# Substitutions in a minibinder against Mediator subunit 8

The target was Mediator of RNA polymerase II transcription subunit 8 from Sordariales, possibly a single domain of it: MASNHPTQAQPAKDSAQQEEEKLEDALYHLNQLHLQLRRLRSALPRMLEPLNTKQPSPEAMYAAFMQSVDSTTKELGSFRDALGSPETKAIWNRVNASQKRDPKGIKQWRAVDDPFWGDPDRKRMKTE

The starting binder had 63 residues: MSLEKIPKEQKELMMKLIALLKAAAKLQGNEEALEEIEEIEKDENEFFDEAEKKFKIVDKILQ

Co-folded model of the target and the binder:
Amino acid sequence: MASNHPTQAQPAKDSAQQEEEKLEDALYHLNQLHLQLRRLRSALPRMLEPLNTKQPSPEAMYAAFMQSVDSTTKELGSFRDALGSPETKAIWNRVNASQKRDPKGIKQWRAVDDPFWGDPDRKRMKTE
Amino acid sequence: MSLEKIPKEQKELMMKLIALLKAAAKLQGNEEALEEIEEIEKDENEFFDEAEKKFKIVDKILQ
């Protein structure tokens, strides 16, 4: 008789564990998007700086301004890519599903238990 | 081409991220994140209002 089930300790992850890992991946990606928002908040004011700095000529001001616009636009480009990514679409799918299932009272997201929110050194964490 | 489209397109992109993060923070019950995101939203609205004005001025100078 082999009713000893402990030897199956490391098969495929069970359904609950898989769902918790998907949530942790979503929280990690949300953290990355949040950090991107903070970085853009810090970078955007520099776009206008050439207009607030004395320049030797209108041509010099325009050249400096267009260079800052180009730099800022390139930084936003990586952000546009992130918004269109499959990871971001998965987050929207989670948000929409959570709102339909229970707009109030549902606890599928555990951000209050996530001490790493906003941490630039956050790593993916396997839930126990 | 009108330069003022640039800050409008940038703002649209920023507001999409802000909308996503606010929705997620609300569903998570993360009040601290929601407050930060709302503060950022206010600052970015003010910045893009200023940016649109500055770009219009530059457009007029170039014409």

The binder laid two helices against a helical, largely hydrophobic site. Its first helix met target residues including Leu33, Leu37, Leu76, Phe79 and Trp92. Its second ran past target His34, Arg38 and Arg41 toward Leu44, Met47 and Leu48.

Every structure and outcome here was computed, and nothing was measured. Each candidate was compared with its parent, the best design up to that point.

## Met14→Trp, Ala24→Glu, Glu36→Phe and Phe48→Ile

This candidate ranked far lower. In a shifted pose, binder Trp14 kept target Leu37 but lost Leu40 and Leu44, and Ile48 only grazed target Leu44. Phe36 gave up polar bonds to target His34 and Arg38, while Glu24 gained a salt bridge to target Arg94. No single substitution could be blamed.

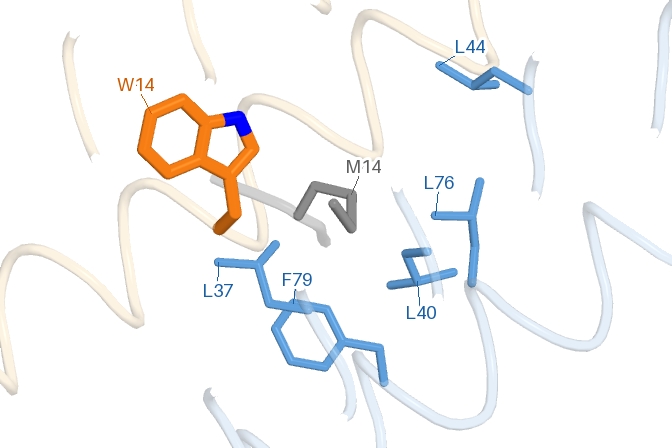
Met14→Trp near target Leu37, Leu40 and Leu44, with the old side chain gray, the new one orange and target residues blue. Each close-up shows one of several predicted models, with close polar atoms joined by dashes; the discussion ignores those that don't recur across predictions.

## Gln10→His and Leu27→Gln

Computed binding stayed about level, and the parent was kept. Binder His10 hydrogen-bonded to the backbone of target Leu40. Gln27 traded hydrophobic contact with target Val95 for a hydrogen bond to Ser98. These exchanges may have been neutral or may have cancelled out.

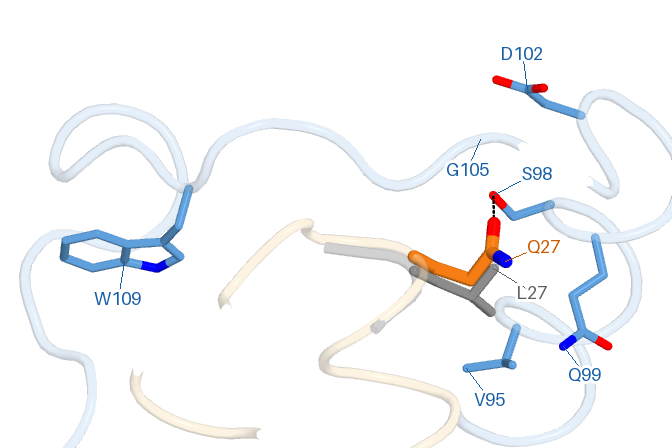
Leu27→Gln near target Val95, Ser98 and Gln99.

## Phe55→Tyr

The modelled interaction got much weaker. In the second helix, binder Phe55 had nestled among target Met47, Leu48, Phe65 and Val69, whereas tyrosine held only Met47 and Phe65. The added hydroxyl probably suited these hydrophobic surroundings poorly, since burying a polar group costs its bonds to water.

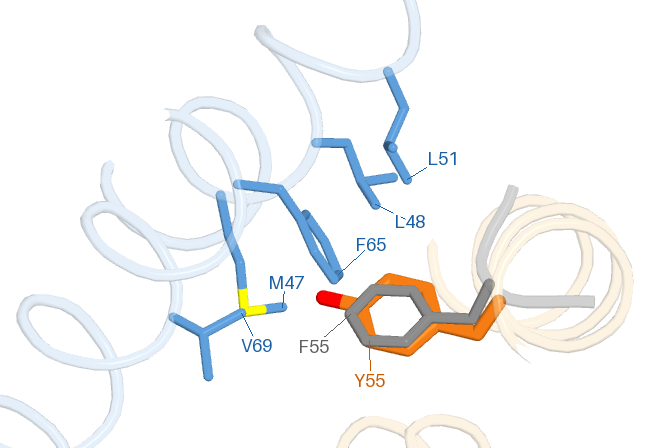
Phe55→Tyr among target Met47, Leu48, Phe65 and Val69.

## Glu36→Arg

The predicted effect was strongly negative. Binder Glu36 had formed a hydrogen bond with target His34 and a salt bridge with Arg38. Arginine found no steady partner and the pose moved, plausibly because a positive charge now faced a positive patch.

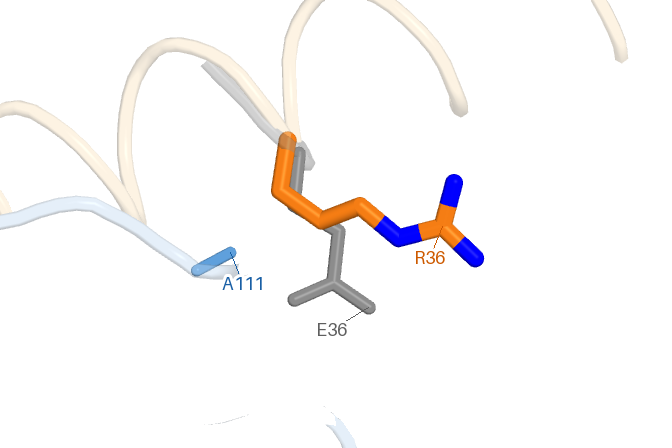
Glu36→Arg near target Ala111, with the old binder laid onto the new pose.

## Glu9→Ile and Gln28→Arg

The pair ranked higher and became the parent. At the end of the first helix, binder Arg28 kept contact with target Trp109, reached target Leu27 and Trp117, and formed a salt bridge with Asp114. Position 9 had no steady contact before or after. Arginine's reach and charge offered a likely explanation, although neither substitution was tested alone.

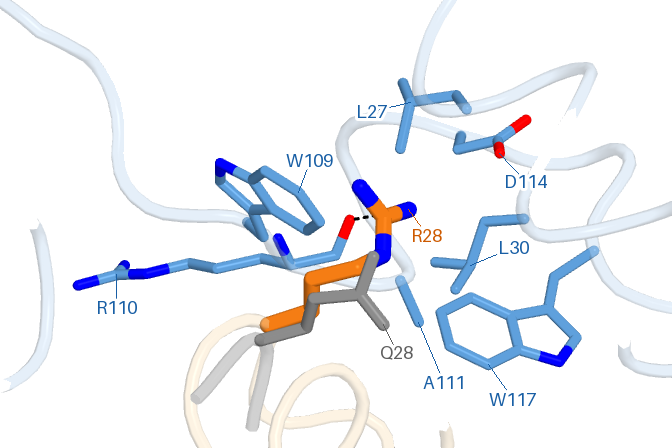
Gln28→Arg near target Leu27, Trp109, Asp114 and Trp117.

## Leu21→Phe

Computed binding went down sharply. Binder Leu21, in the first helix, had fitted against target Leu30, Leu33, His34 and Leu37. Phenylalanine lost Leu33 and Leu37, suggesting that a rigid ring could not settle where the branched side chain had.

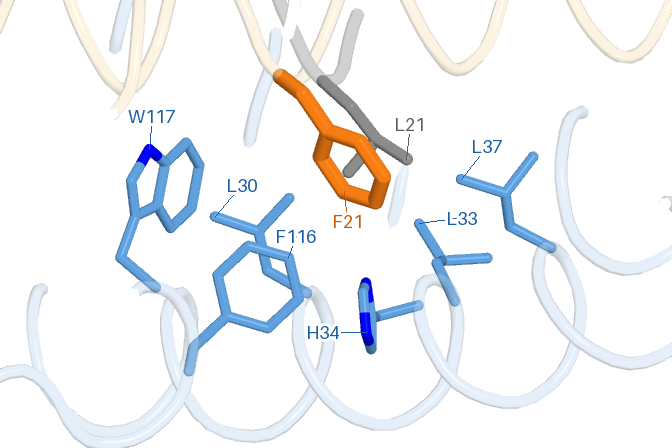
Leu21→Phe near target Leu30, Leu33, His34 and Leu37.

## Leu13→Ala

This candidate ranked far below the parent. Binder Leu13 had covered target Leu76, Arg80 and Leu83, while alanine merely brushed the last two. In this background, the shorter side chain probably left hydrophobic surface uncovered.

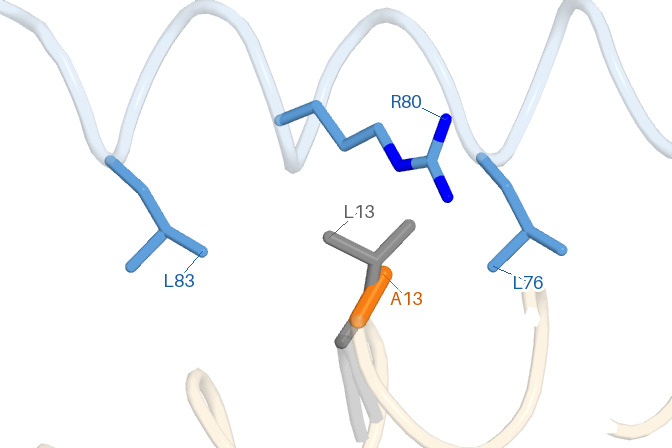
Leu13→Ala beside target Leu76, Arg80 and Leu83.

## Lys16→Glu

The modelled interaction weakened greatly. Both side chains made only marginal contact with target Leu83 and Trp92, so local contacts did not explain the result. The pose did shift, and binder Met14 and Ile18 lost contacts farther away.

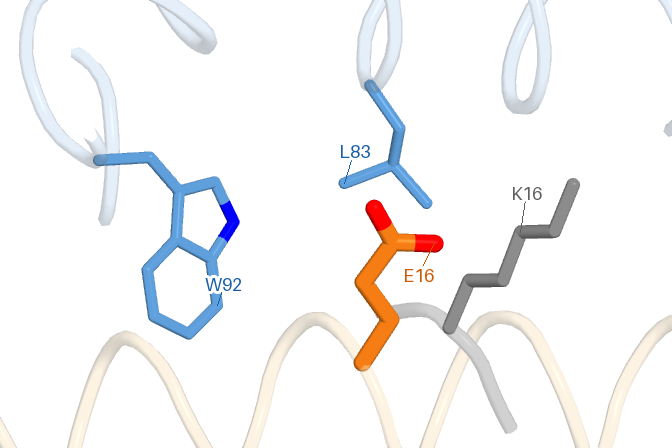
Lys16→Glu near target Leu83 and Trp92.

## Lys5→Gly and Leu21→Phe

The pair ranked far lower. Binder Lys5 had lacked a steady target contact, and the new pose was too uncertain to interpret. Phe21 had already been costly alone, although glycine may also have loosened the first helix.

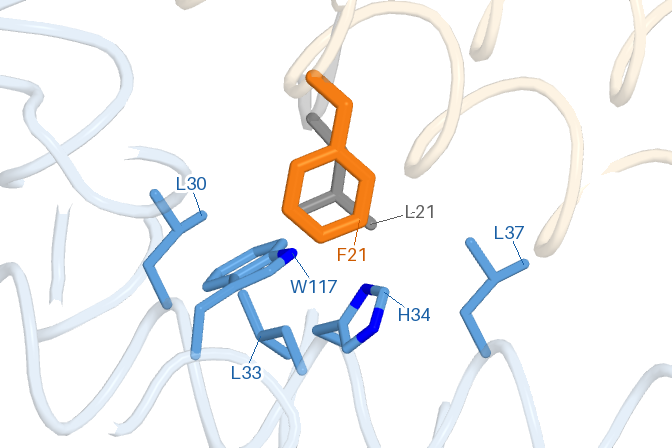
Leu21→Phe near target Leu30, Leu33, His34 and Leu37.

## Glu36→Lys and Ile37→Leu

Computed binding fell steeply. Binder Lys36 lost glutamate's bonds to target His34 and Arg38. Next door, binder Leu37 scarcely reached target His34, where isoleucine had rested on both His34 and Leu37. The result echoed Glu36→Arg, though either substitution could have contributed.

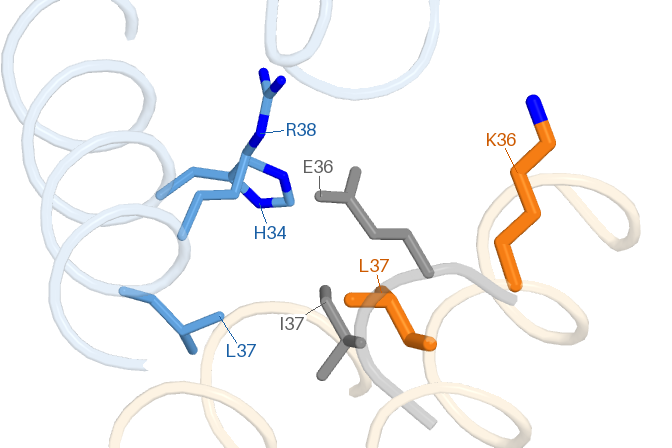
Glu36→Lys and Ile37→Leu facing target His34, Leu37 and Arg38.

## Leu13→Ala, Leu27→Asp, Asn30→Asp and Ile40→Glu

The predicted effect was positive, and the whole set was carried forward. Binder Glu40 exchanged packing on target Leu37 and Arg41 for a hydrogen bond to His34 and a salt bridge to Arg38. Asp27 hydrogen-bonded to target Ser98, while Asp30, in the loop, lost contact with target Trp117.

Binder Ala13 now touched target Phe79, and Ile9 covered target Leu76 and Arg80, the former partners of Leu13. That rearrangement may explain why a substitution that was costly alone could be accommodated here. The gain could not be assigned to any one change.

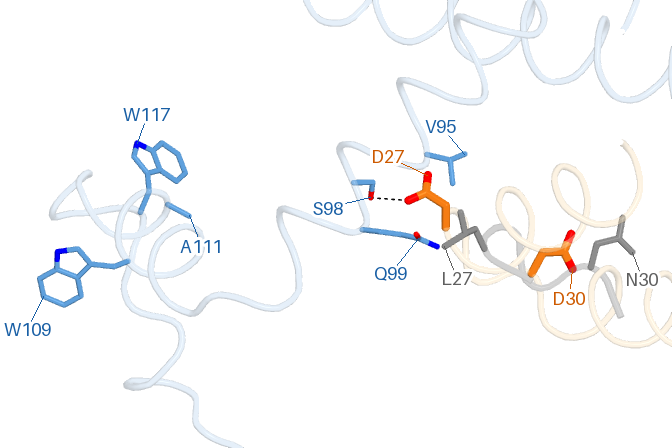
Leu27→Asp and Asn30→Asp near target Val95, Ser98 and Trp117.

## Leu21→Phe

On the new parent, this substitution ranked far lower. The ring kept leucine's contacts with target Leu30 and His34, but binder Ile18 lost target Leu37. Crowding was possible, though the contacts did little to explain so large a drop.

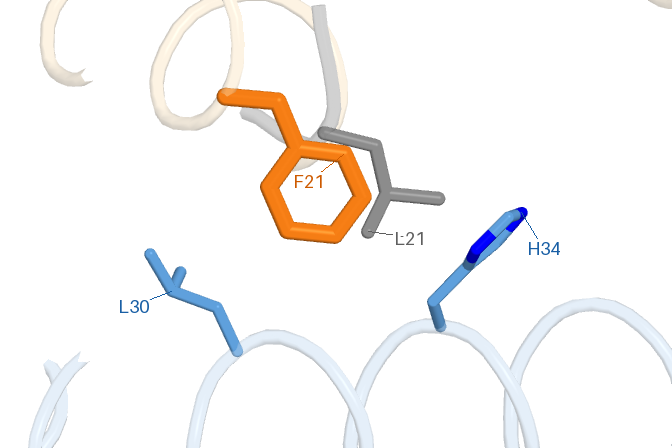
Leu21→Phe against target Leu30 and His34.

## Gln10→Ala

The modelled interaction got stronger, making this the next parent. Binder Ala10 kept target Leu76 but gave up Leu44 and a hydrogen bond to the backbone of target Leu40. Elsewhere, binder Ala23 gained target Trp92, Asp27 gained target Val95, and Asp43 formed a salt bridge with target Arg41. A small, helix-favoring residue may have let the binder seat better, outweighing the lost bond.

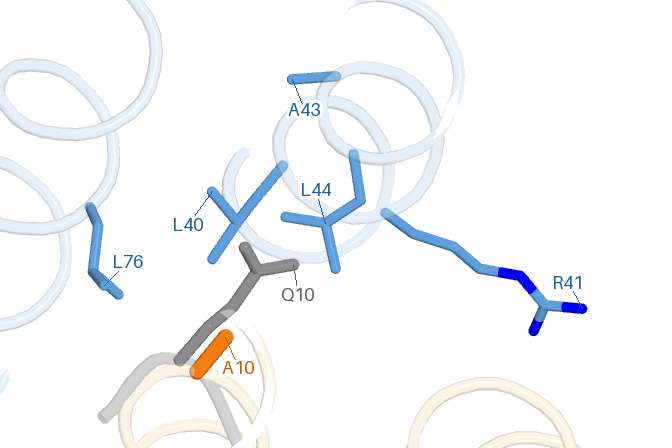
Gln10→Ala near target Leu40, Leu44 and Leu76.

## Leu17→Ala, Glu40→Ile, Ala51→Arg and Phe55→Tyr

Computed binding dropped a long way. Binder Ala17 lost target Leu33 and Leu37, and Ile40 forfeited the polar bonds to target His34 and Arg38. Arg51 leaned on target Leu44, and Tyr55 hydrogen-bonded to that residue's backbone. These additions apparently could not offset the losses, whose separate costs were unknown.

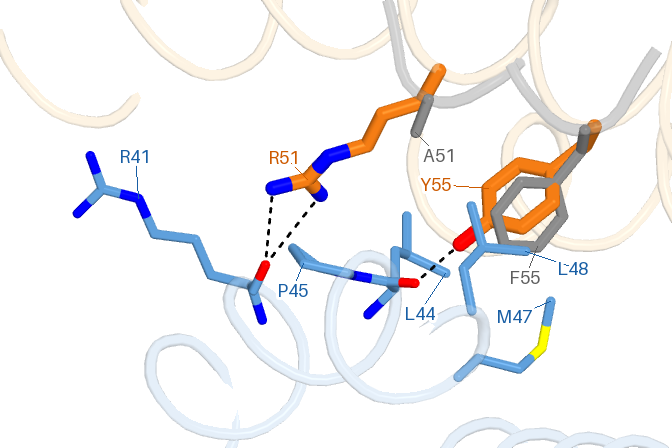
Phe55→Tyr and Ala51→Arg near target Leu44, Met47 and Leu48.

## Leu20→Met, Arg28→Leu, Phe47→Trp and Ala51→Gln

The predicted effect was large and negative. Binder Met20 swapped target Ile91 for Thr88, and Trp47 kept phenylalanine's partners. Leu28 packed against target Leu23 and Leu27, where Arg28 had by then only skimmed Leu27, and Gln51 met target Leu44. Binder Leu17 lost target Phe79, but the contacts gave no clear cause.

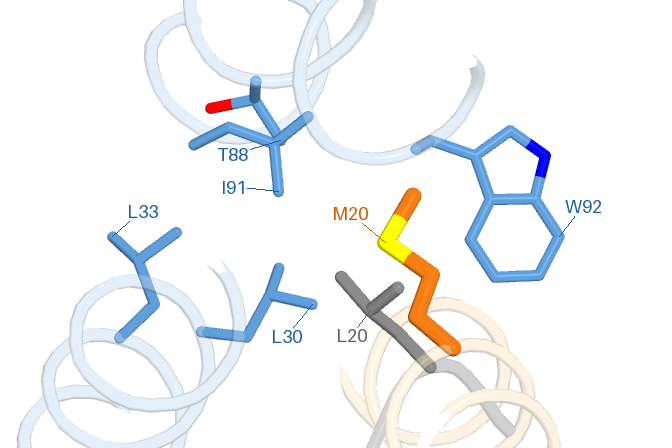
Leu20→Met near target Leu30, Thr88, Ile91 and Trp92.

## Met1→Pro

The ranking was essentially unchanged, so the parent stayed. Neither residue held a steady target contact, as might be expected at the binder's loose N-terminus.

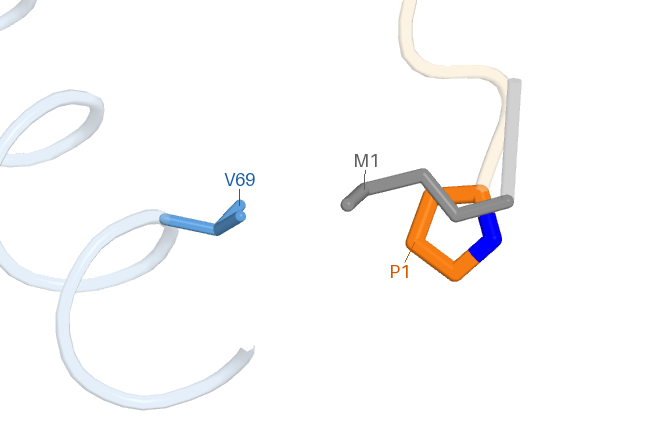
Met1→Pro with target Val69.

## Leu21→Phe, Ala23→Asp, Ala24→Leu and Asp43→Glu

The modelled interaction became far weaker. Binder Phe21 lost target His34, Asp23 lost target Trp92, and Glu43 lost the salt bridge to target Arg41. Leu24 made only glancing contacts, as alanine had. Phe21 was a likely contributor, but the others were never isolated.

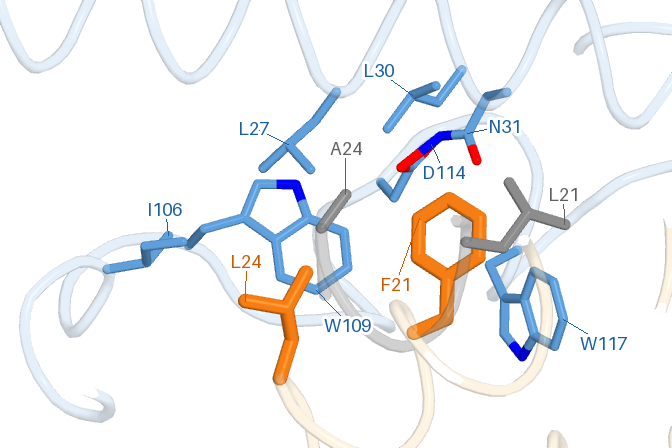
Leu21→Phe and Ala24→Leu near target Leu27, Leu30 and Ile106.

## Phe47→Ala

Computed binding went down. In the second helix, binder Phe47 had spanned target Arg41, Leu44 and Pro45, while alanine reached only Arg41. The ring probably supplied useful hydrophobic coverage.

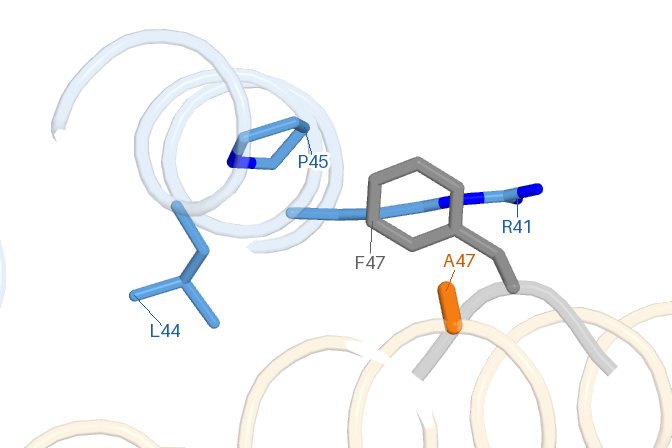
Phe47→Ala beside target Arg41, Leu44 and Pro45.

## Ile6→Val and Phe47→Pro

This candidate ranked far lower. Binder Val6 loosened isoleucine's hold on target Met47, and Pro47 retained only a faint contact with target Arg41. Proline may also have distorted the second helix, although its effect could not be separated from valine's.

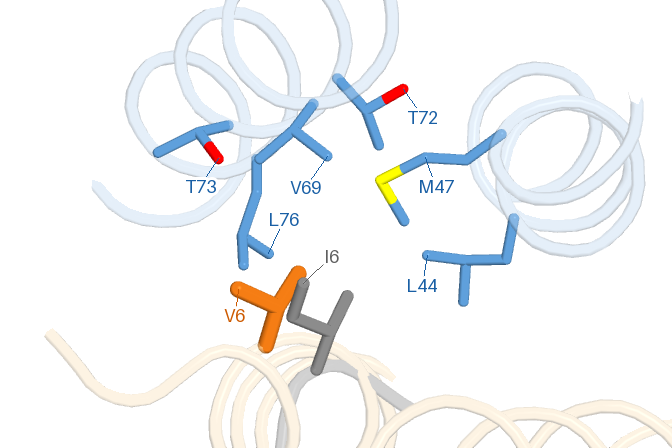
Ile6→Val near target Leu44, Met47, Thr73 and Leu76.

## The best design

The Gln10→Ala candidate was the best overall, ranking far above the start with a confidently predicted interface. It also carried Glu9→Ile, Leu13→Ala, Leu27→Asp, Gln28→Arg, Asn30→Asp and Ile40→Glu.

Its sequence was: MSLEKIPKIAKEAMMKLIALLKAAAKDRGDEEALEEIEEEEKDENEFFDEAEKKFKIVDKILQ

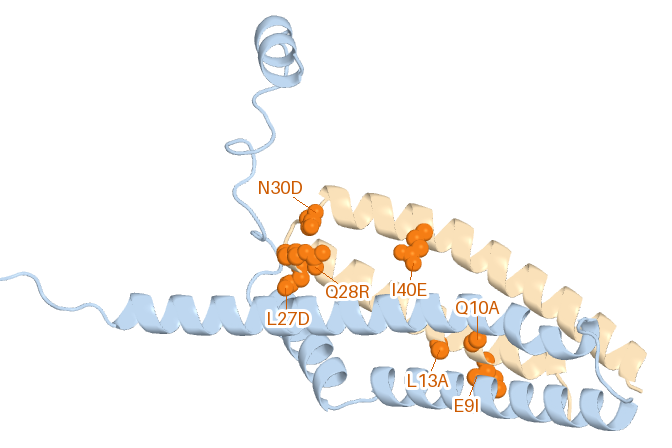
The final complex, with the target pale blue, the binder pale orange and side chains that differ from the start as orange spheres.

## What this target wants from a binder

The predictions favored a closely fitted hydrophobic core. On the binder's first helix, Leu17, Leu20 and Leu21 lay against a surface including target Leu30, Leu33, Leu37, Phe79 and Trp92. On the second, Phe47, Phe48 and Phe55 covered the stretch around target Leu44. Single substitutions supported leucine at 21 and phenylalanine at 47 and 55 most directly. Alanine was favored at binder position 10, but appeared at 13 in an improved design only when Ile9 covered target Leu76 and Arg80.

The predictions also favored acidic side chains facing target His34, Arg38 and Arg41, supplied first by binder Glu36 and finally by Glu40, Asp43 and Glu44. Binder Asp27 offered a hydrogen bond to target Ser98, though its own contribution was unresolved.

The changes to avoid, by these predictions, were phenylalanine at binder position 21, tyrosine at 55, a positive charge at 36, glutamate at 16 and loss of the ring at 47.